The starting design was a 63-residue minibinder whose three helices lay against a polyketide cyclase from Chloroflexota. All structures and outcomes described here came from computation, and none was measured in the laboratory.

Target sequence: MNKSIANIALNDGERAATRHRFQTVWRTPAGVERVWETLAHYSAWATWWRGVRKVEALRRGDENGVGAVLRQGWRSWFPYTLVFDLEMILIEKKRLLEGRASGDLEGVCKWTFSPVNGGTEIRFDADVRTSRWWMNLPLPFAPQIIRASFETIMRWGREGLERKLGTPVELRI

Starting binder sequence: MSEKEAAKAYFRSFLYNLSEQRASAEEEAEDEEDEWRANAMTDEELEEAIEEVEAIVESYYNQ

Folding the sequences together gives this model.
Amino acid sequence: MNKSIANIALNDGERAATRHRFQTVWRTPAGVERVWETLAHYSAWATWWRGVRKVEALRRGDENGVGAVLRQGWRSWFPYTLVFDLEMILIEKKRLLEGRASGDLEGVCKWTFSPVNGGTEIRFDADVRTSRWWMNLPLPFAPQIIRASFETIMRWGREGLERKLGTPVELRI
Amino acid sequence: MSEKEAAKAYFRSFLYNLSEQRASAEEEAEDEEDEWRANAMTDEELEEAIEEVEAIVESYYNQ
């Protein structure tokens, strides 16, 4: 895949919404109940998840949390804070958290929790589009930059979760 | 200038300009939306960003 610098310069001003699919899988000896209590408390992520800079509740959900809306400010090593609202649309206790993002990220994010022999498997899936022009750069490296930013945020989350749980949290892919 | 070195120079300038735009917005910010994004980038943070991007460029051209 060879693209010249001239092509990069000519496409610098063009913007298009780009679909991004992210997946990560973690494994921990911690039981699903402890994992759930930590990750399902998404209003407190800013207290332990490096890169989750600010969380503000905009709307309370029902007694199970569905319909809650929280504004999120996220920043990796890339010098821009992403601001988006996350609405909780499906919650299955100790199994599933699903939210709809709008703002700088638009789409669906889902956490899945599975008891396994010796602990819990934690899966994160996101299918989102970006609306900021710099995140849709016409450069050949833009996908790699976006992916590296996601991997950094998730690594910081894995490390933060280890501290919260007091047990290892391993990346499985 | 090689393609790799030109790409590095371009991204360095891009990151610098993005950092300046954010600093400018913070100086003029008077509403809550600008406050959410009003994070001046320290020299250390900018250096980290440049290092990460340059590593991506190196990997792309050396494979």

The binder's first and third helices met a hydrophobic surface formed by the target's W77–Y80 loop and its L137, L139, F141 and I145. From the second helix, binder W36 lay across the target's strands, while binder R37, N39 and E45 made polar contacts nearby. Each mutant was built on, and compared with, the best design so far, called the template.

The first mutant was L15T+W36M+I56M. Binder L15 had touched target F78 and P79, W36 had covered the target strands around V55, G73 and V83, and I56 had met target W77, Q144 and I145. By the model's reckoning, it bound more weakly than the template. It could not be placed reliably on the target; loss of the broad tryptophan ring was one plausible cause.

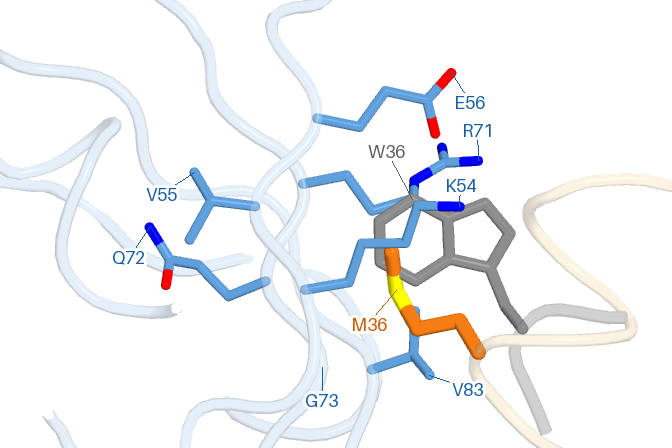
W36M beside target K54–E56, R71–G73 and V83, with the old side chain gray, the new one orange and target residues blue. The close-ups each come from a single predicted structure, whose polar contacts are dashed; the text follows the consensus of the predictions, so the two can differ.

Y10E+E32I+W36H changed the same tryptophan, a tyrosine resting on target L139, and a glutamate with no lasting partner. The predicted direction of binding was downward. No dependable pose emerged, but histidine may have covered too little of the strands, or the new glutamate may have suited its hydrophobic surroundings poorly.

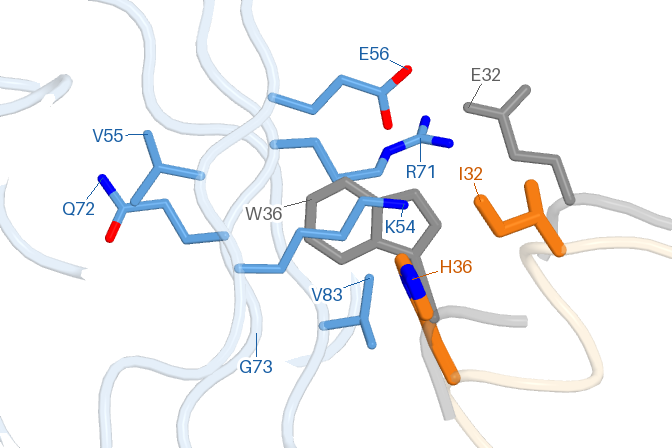
W36H and E32I with target K54–E56, R71–G73 and V83.

R37W replaced an arginine that hydrogen-bonded to target Y80 and the T81 backbone and formed a salt bridge with target D104, close to the like charge of target R132. With this swap, affinity was expected to decrease. The binder's placement became uncertain, perhaps because the bulky indole could not reproduce those polar bonds.

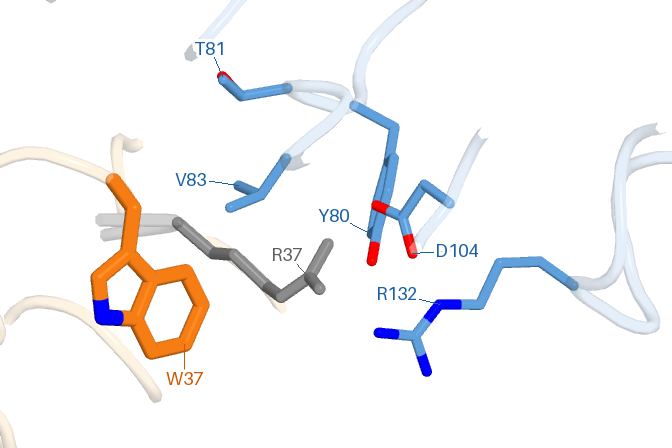
R37W among target Y80, T81, V83, D104 and R132.

E32L altered a second-helix residue that made no persistent contact with the target. In the model, it seemed inconsequential for binding, and it was not kept. Leucine found no partner either, which probably explained the indifference.

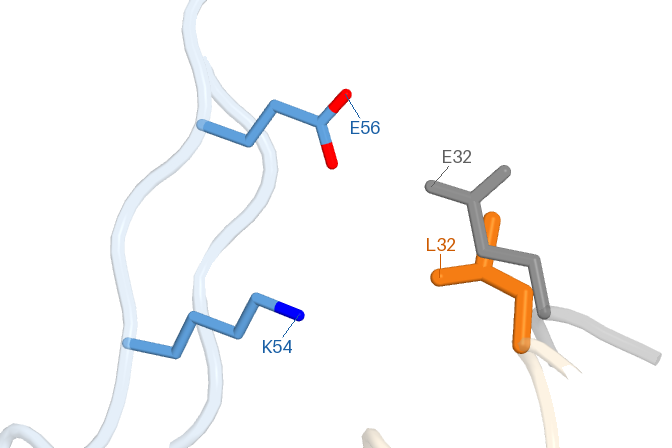
E32L with target K54 and E56.

In L15E+E33L+R37Y+E48M, the leucine had lain on target F78 and P79 and the arginine had paired with target D104; binder E33 only grazed target R71, and binder E48 had no steady partner. The model judged this mutant a weaker binder. Its pose was unresolved, though a charge facing the hydrophobic loop was a likely liability.

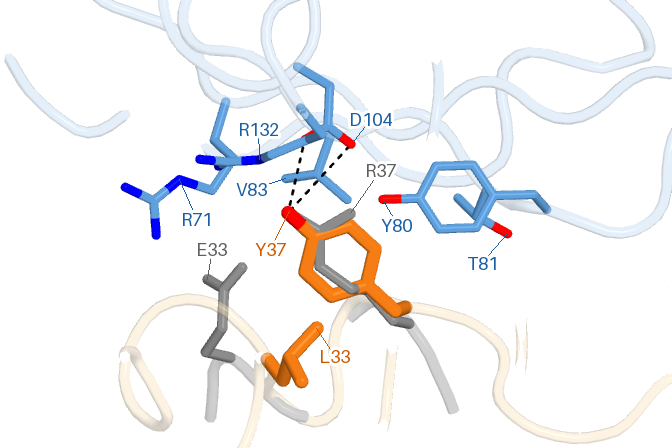
R37Y and E33L near target R71, Y80, D104 and R132.

L15K changed only the first-helix leucine that touched target F78 and P79. Computed binding went down, and no reliable arrangement was found. This isolated swap suggested that the site needed a nonpolar side chain, in keeping with the earlier threonine and glutamate mutants, since burying a charge costs its favorable contact with water.

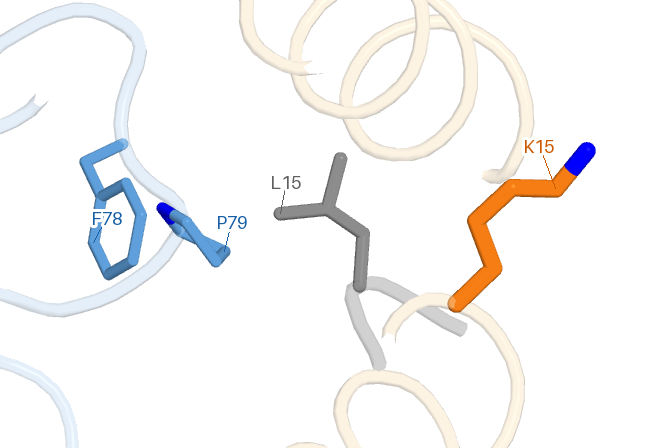
L15K beside target F78 and P79.

E52K+Y61L altered third-helix residues that leaned on target W77 and F141, respectively. Affinity was predicted to fall. Without a trustworthy pose, the effect of reversing the charge could not be separated from that of removing the ring.

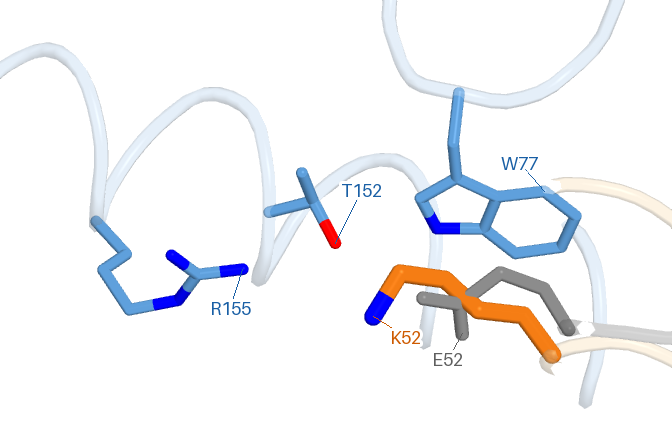
E52K with target W77, T152 and R155.

E3S+L18Y+E33S+E45Y replaced a leucine lying on target F78, the binder's E45, which paired with target R75, and two glutamates with little or no contact. The combination appeared unfavorable to modelled binding. The complex was poorly defined, so crowding at the loop and loss of the salt bridge remained only possible explanations.

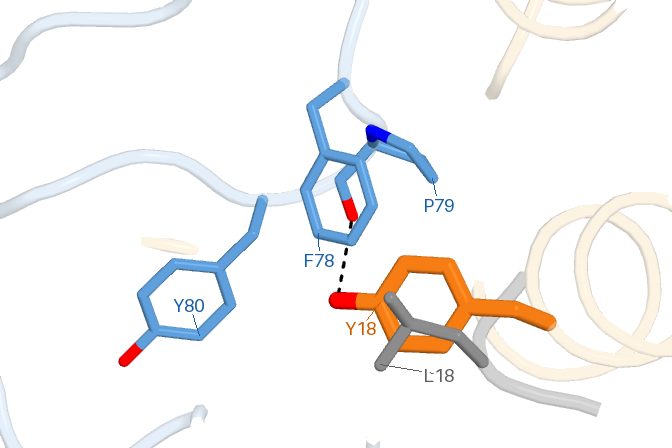
L18Y beside target F78, P79 and Y80.

R37Y+E52I, still made on the starting design, exchanged the arginine near target D104 and R132 and the glutamate against target W77. The model rated it a stronger binder, and it became the template. Binder Y37 touched target V83 and hydrogen-bonded to D104, plausibly keeping a polar link without repelling target R132. Binder I52 offered target W77 a nonpolar surface. Elsewhere, the binder's A40 backbone bonded to target R75, and its E48 paired with target R50. Either swap could have supplied the gain.

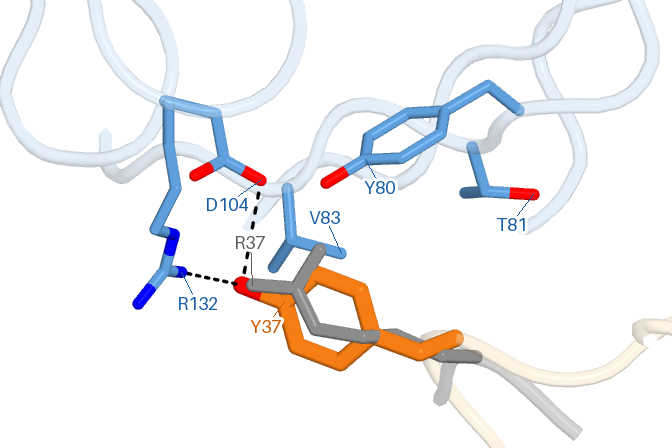
R37Y among target Y80, T81, V83, D104 and R132.

N39D changed a binder loop residue that hydrogen-bonded to target T81. Predicted binding moved upward, and the swap was carried forward. Aspartate kept that bond, added another to the target's T81 backbone, nestled against target P79 and Y80, and bonded through its own backbone to target R75. A negative charge probably suited this arginine-bearing part of the target.

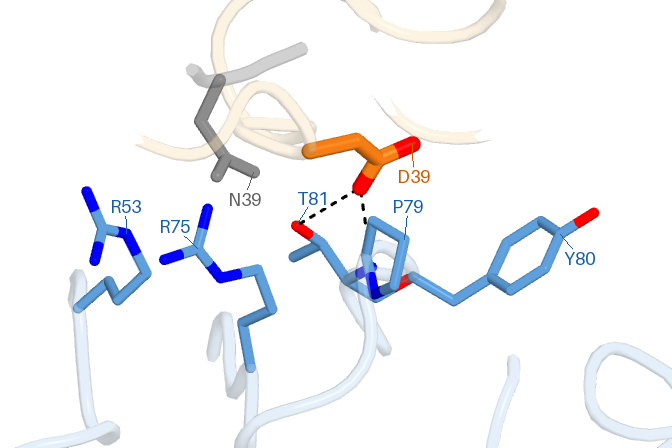
N39D with target R53, R75, P79, Y80 and T81.

L18I+Y37R+A40G+I52E restored the original residues facing target D104 and W77, and also changed the leucine on target F78–Y80 and the alanine whose backbone bonded to target R75. Affinity was expected to drop, so the template stood. Glycine kept the backbone bond, but binder I18 and F14 lost target F78, and binder R37 again sat near target R132. These costs apparently outweighed new salt bridges from binder D39 to target R53 and R75.

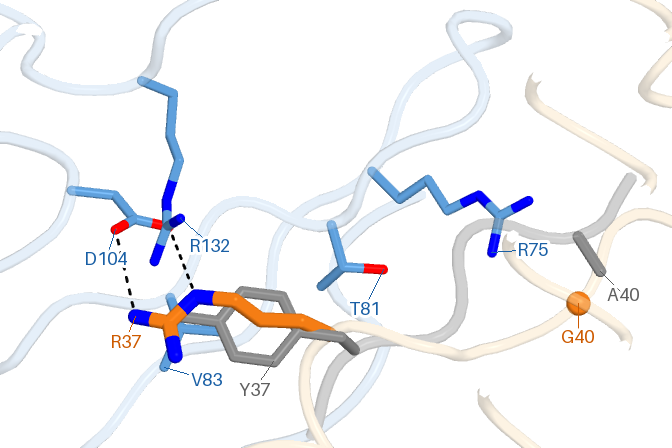
Y37R and A40G with target R75, T81, V83, D104 and R132.

In F11Y+A40P+V53A+V57I, the phenylalanine had touched target P138, F141 and I145, the alanine had bonded to target R75, and the valines had met target W77 and F141, respectively. The set seemed favorable to computed binding and was adopted. Binder Y11 lay against target L139, F141 and I145, binder A53 and I57 kept their predecessors' partners, and the proline only brushed target R75. Binder F14 also reached target W134, and binder Y37 bonded to target R132, so the benefit may have come from a general resettling.

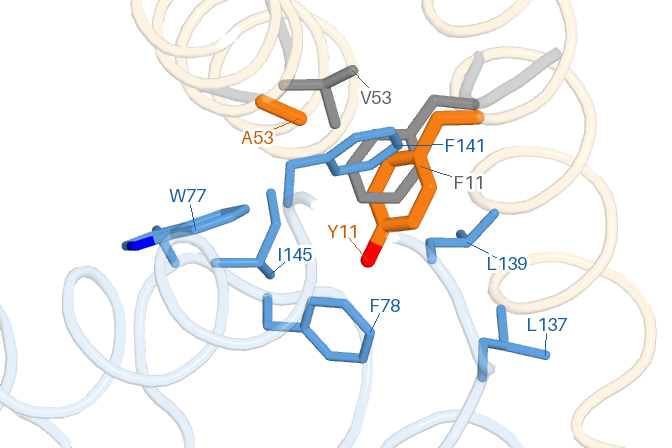
F11Y and V53A near target W77, L139, F141 and I145, with the old binder laid onto the new pose.

Q21E+R22M+E58D involved residues that lacked stable target contacts in the template. By the model's estimate, the mutant bound about equally well, and it was set aside. Binder M22 settled on target Y80 and binder E21 skimmed target W133, but these contacts brought no evident net benefit.

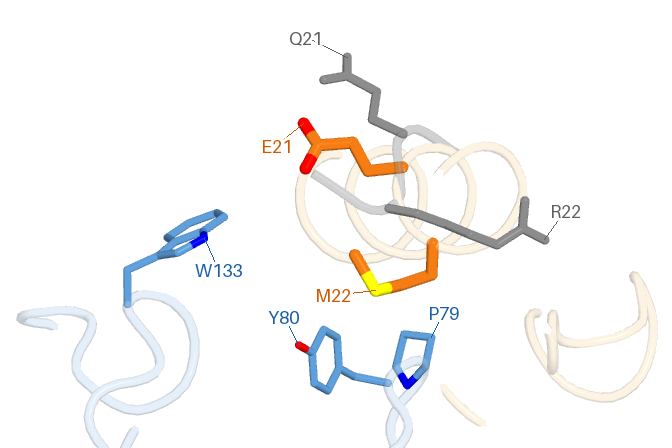
R22M and Q21E with target P79, Y80 and W133.

A6M+Y11L+E45Q+Y61V replaced an alanine without a steady partner, two tyrosines touching target F141, and the glutamate paired with target R75. Predicted binding went sharply downward, and the template was retained. Binder L11 held only target I145, M6 and V61 made no lasting contact, and Q45 scarcely reached target R75. Stripping aromatic cover from target F141 while breaking a salt bridge probably accounted for the large loss.

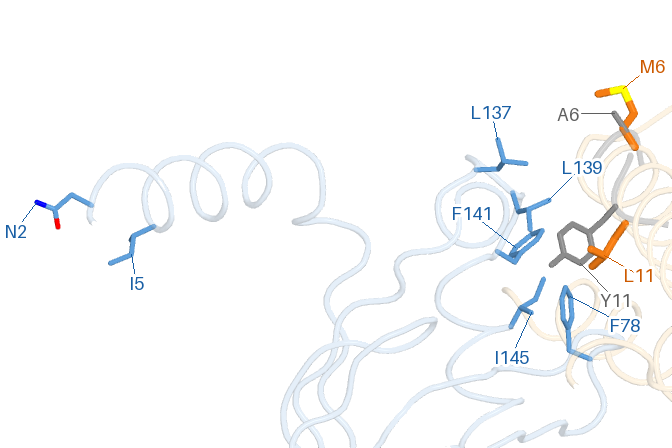
Y11L and A6M near target I5, L139, F141 and I145.

E3R+L18I+I52E changed a glutamate that grazed target S4, the leucine on target F78, Y80 and W134, and the isoleucine on target W77. With these swaps, affinity was predicted to decline, and none was kept. Binder R3 had no partner, E52 still met target W77, and I18 touched target P79 and Y80 but not F78 or W134. Isoleucine, which branches nearer the backbone than leucine, had again missed target F78, although L18I was never separated from I52E.

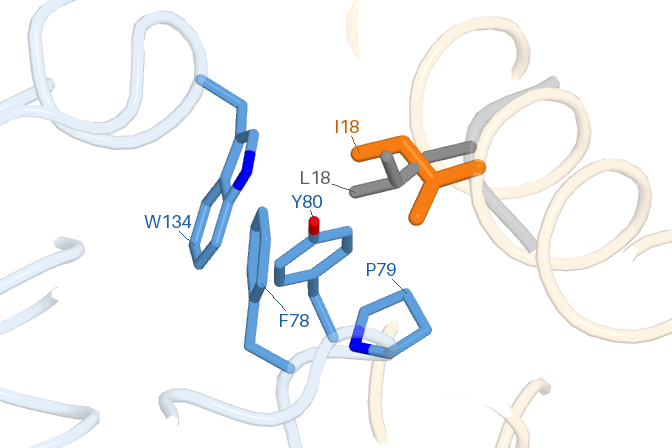
L18I among target F78, P79, Y80 and W134.

D31S altered a binder loop residue with no regular target contact. It appeared to make no difference to modelled binding and was not retained. Serine likewise stayed clear of the target.

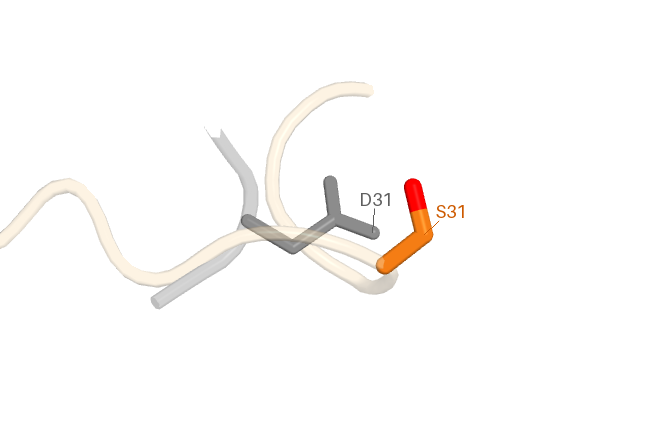
D31S, with the old binder laid onto the new pose and no target residue close enough to draw.

A6K+F14L+R22M changed two unengaged residues and a phenylalanine that touched target F78, W133, W134 and L137. The model reckoned this a stronger binder, and it became the template. Binder M22 spread over target R75, P79 and Y80, L14 kept target W134, and K6 brushed target I5. Because R22M had earlier appeared in a neutral mutant, its value may have depended on context, with the smaller leucine perhaps letting the helix settle against the target loop.

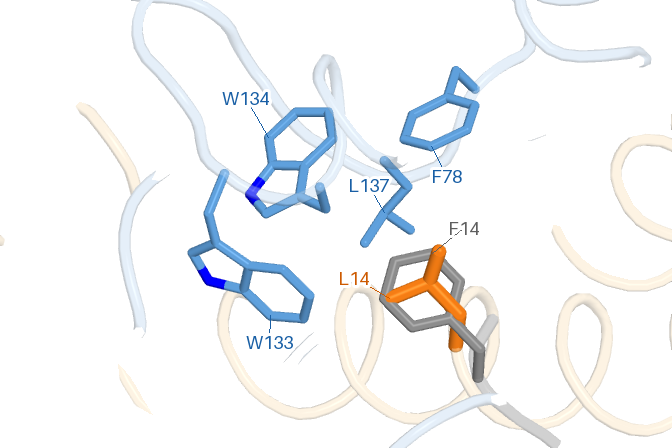
F14L among target F78, W133, W134 and L137.

In Y10F+L15F+Y16E+E26A, binder Y10 had rested on target L137 and binder L15 on target F78 and P79, while the other two had no steady contacts. Computed binding rose, and all four swaps were kept. Binder F10 added target I5, and binder F15 added target W77. Wider nonpolar contact was the likely reason, consistent with the poorer showing of mutants carrying polar or charged residues at position 15.

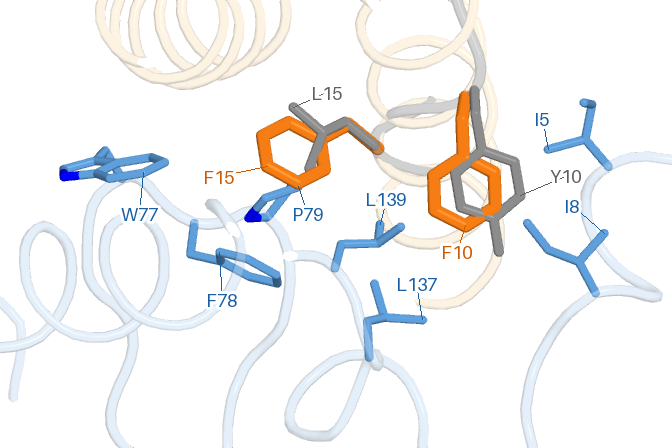
Y10F and L15F near target I5, W77, F78, P79 and L137.

A7M+Y60M replaced an alanine against target F141 and a tyrosine against target P140 and F141. Affinity was expected to fall steeply, leaving the template unchanged. Both methionines touched target F141, but binder Y11 lost that ring while gaining a bond to the target's P140 backbone, and binder F10 lost target I5 and L137. Added bulk at position 7 may have displaced the first helix, though removal of the tyrosine could also have mattered.

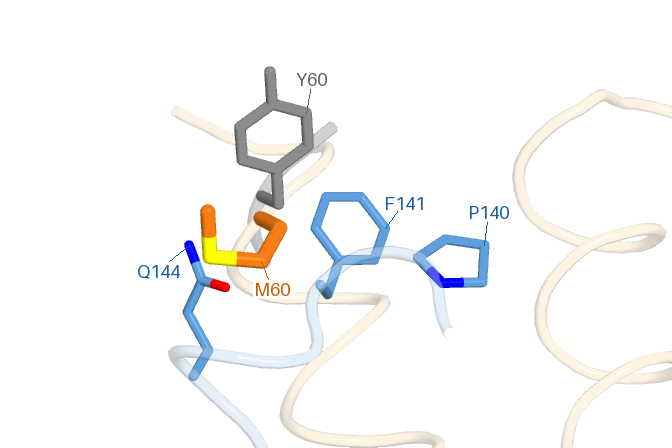
Y60M beside target P140, F141 and Q144.

The best design overall was therefore the template produced by Y10F+L15F+Y16E+E26A, which also carried R37Y+E52I, N39D, F11Y+A40P+V53A+V57I and A6K+F14L+R22M. It was predicted to bind far better than the starting design, with a confidently modelled interface.

Final binder sequence: MSEKEKAKAFYRSLFENLSEQMASAAEEAEDEEDEWYADPMTDEELEEAIEIAEAIIESYYNQ

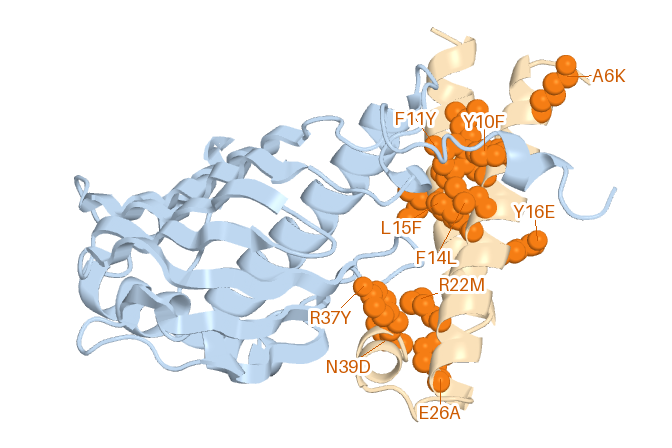
The whole final complex, with the target pale blue, the binder pale orange and side chains that differ from the start as orange spheres.

Taken together, the predictions favored a binder that enclosed the target's W77–Y80 loop in nonpolar side chains, supplied by F15, L18, M22 and I52. They favored a small A7 with aromatic Y11, Y60 and Y61 around target F141, and hydrophobic residues at binder positions 10 and 14 toward target L137 and W134. The target's strands were best served by the broad ring of binder W36. The preferred polar links ran from binder Y37 to target D104 and R132, from binder D39 to target R53, R75 and T81, and from binder E45 to target R75.

Single swaps supported aspartate at binder position 39, argued against lysine at 15 and tryptophan at 37, and showed tolerance at 31 and 32. The remaining preferences were less certain because they rested on combined swaps. Within that limit, the predictions favored avoiding bulk at 7, isoleucine or tyrosine at 18, charge at 52, loss of the acid at 45, and removal of the large aromatic side chains at 11, 36, 60 and 61.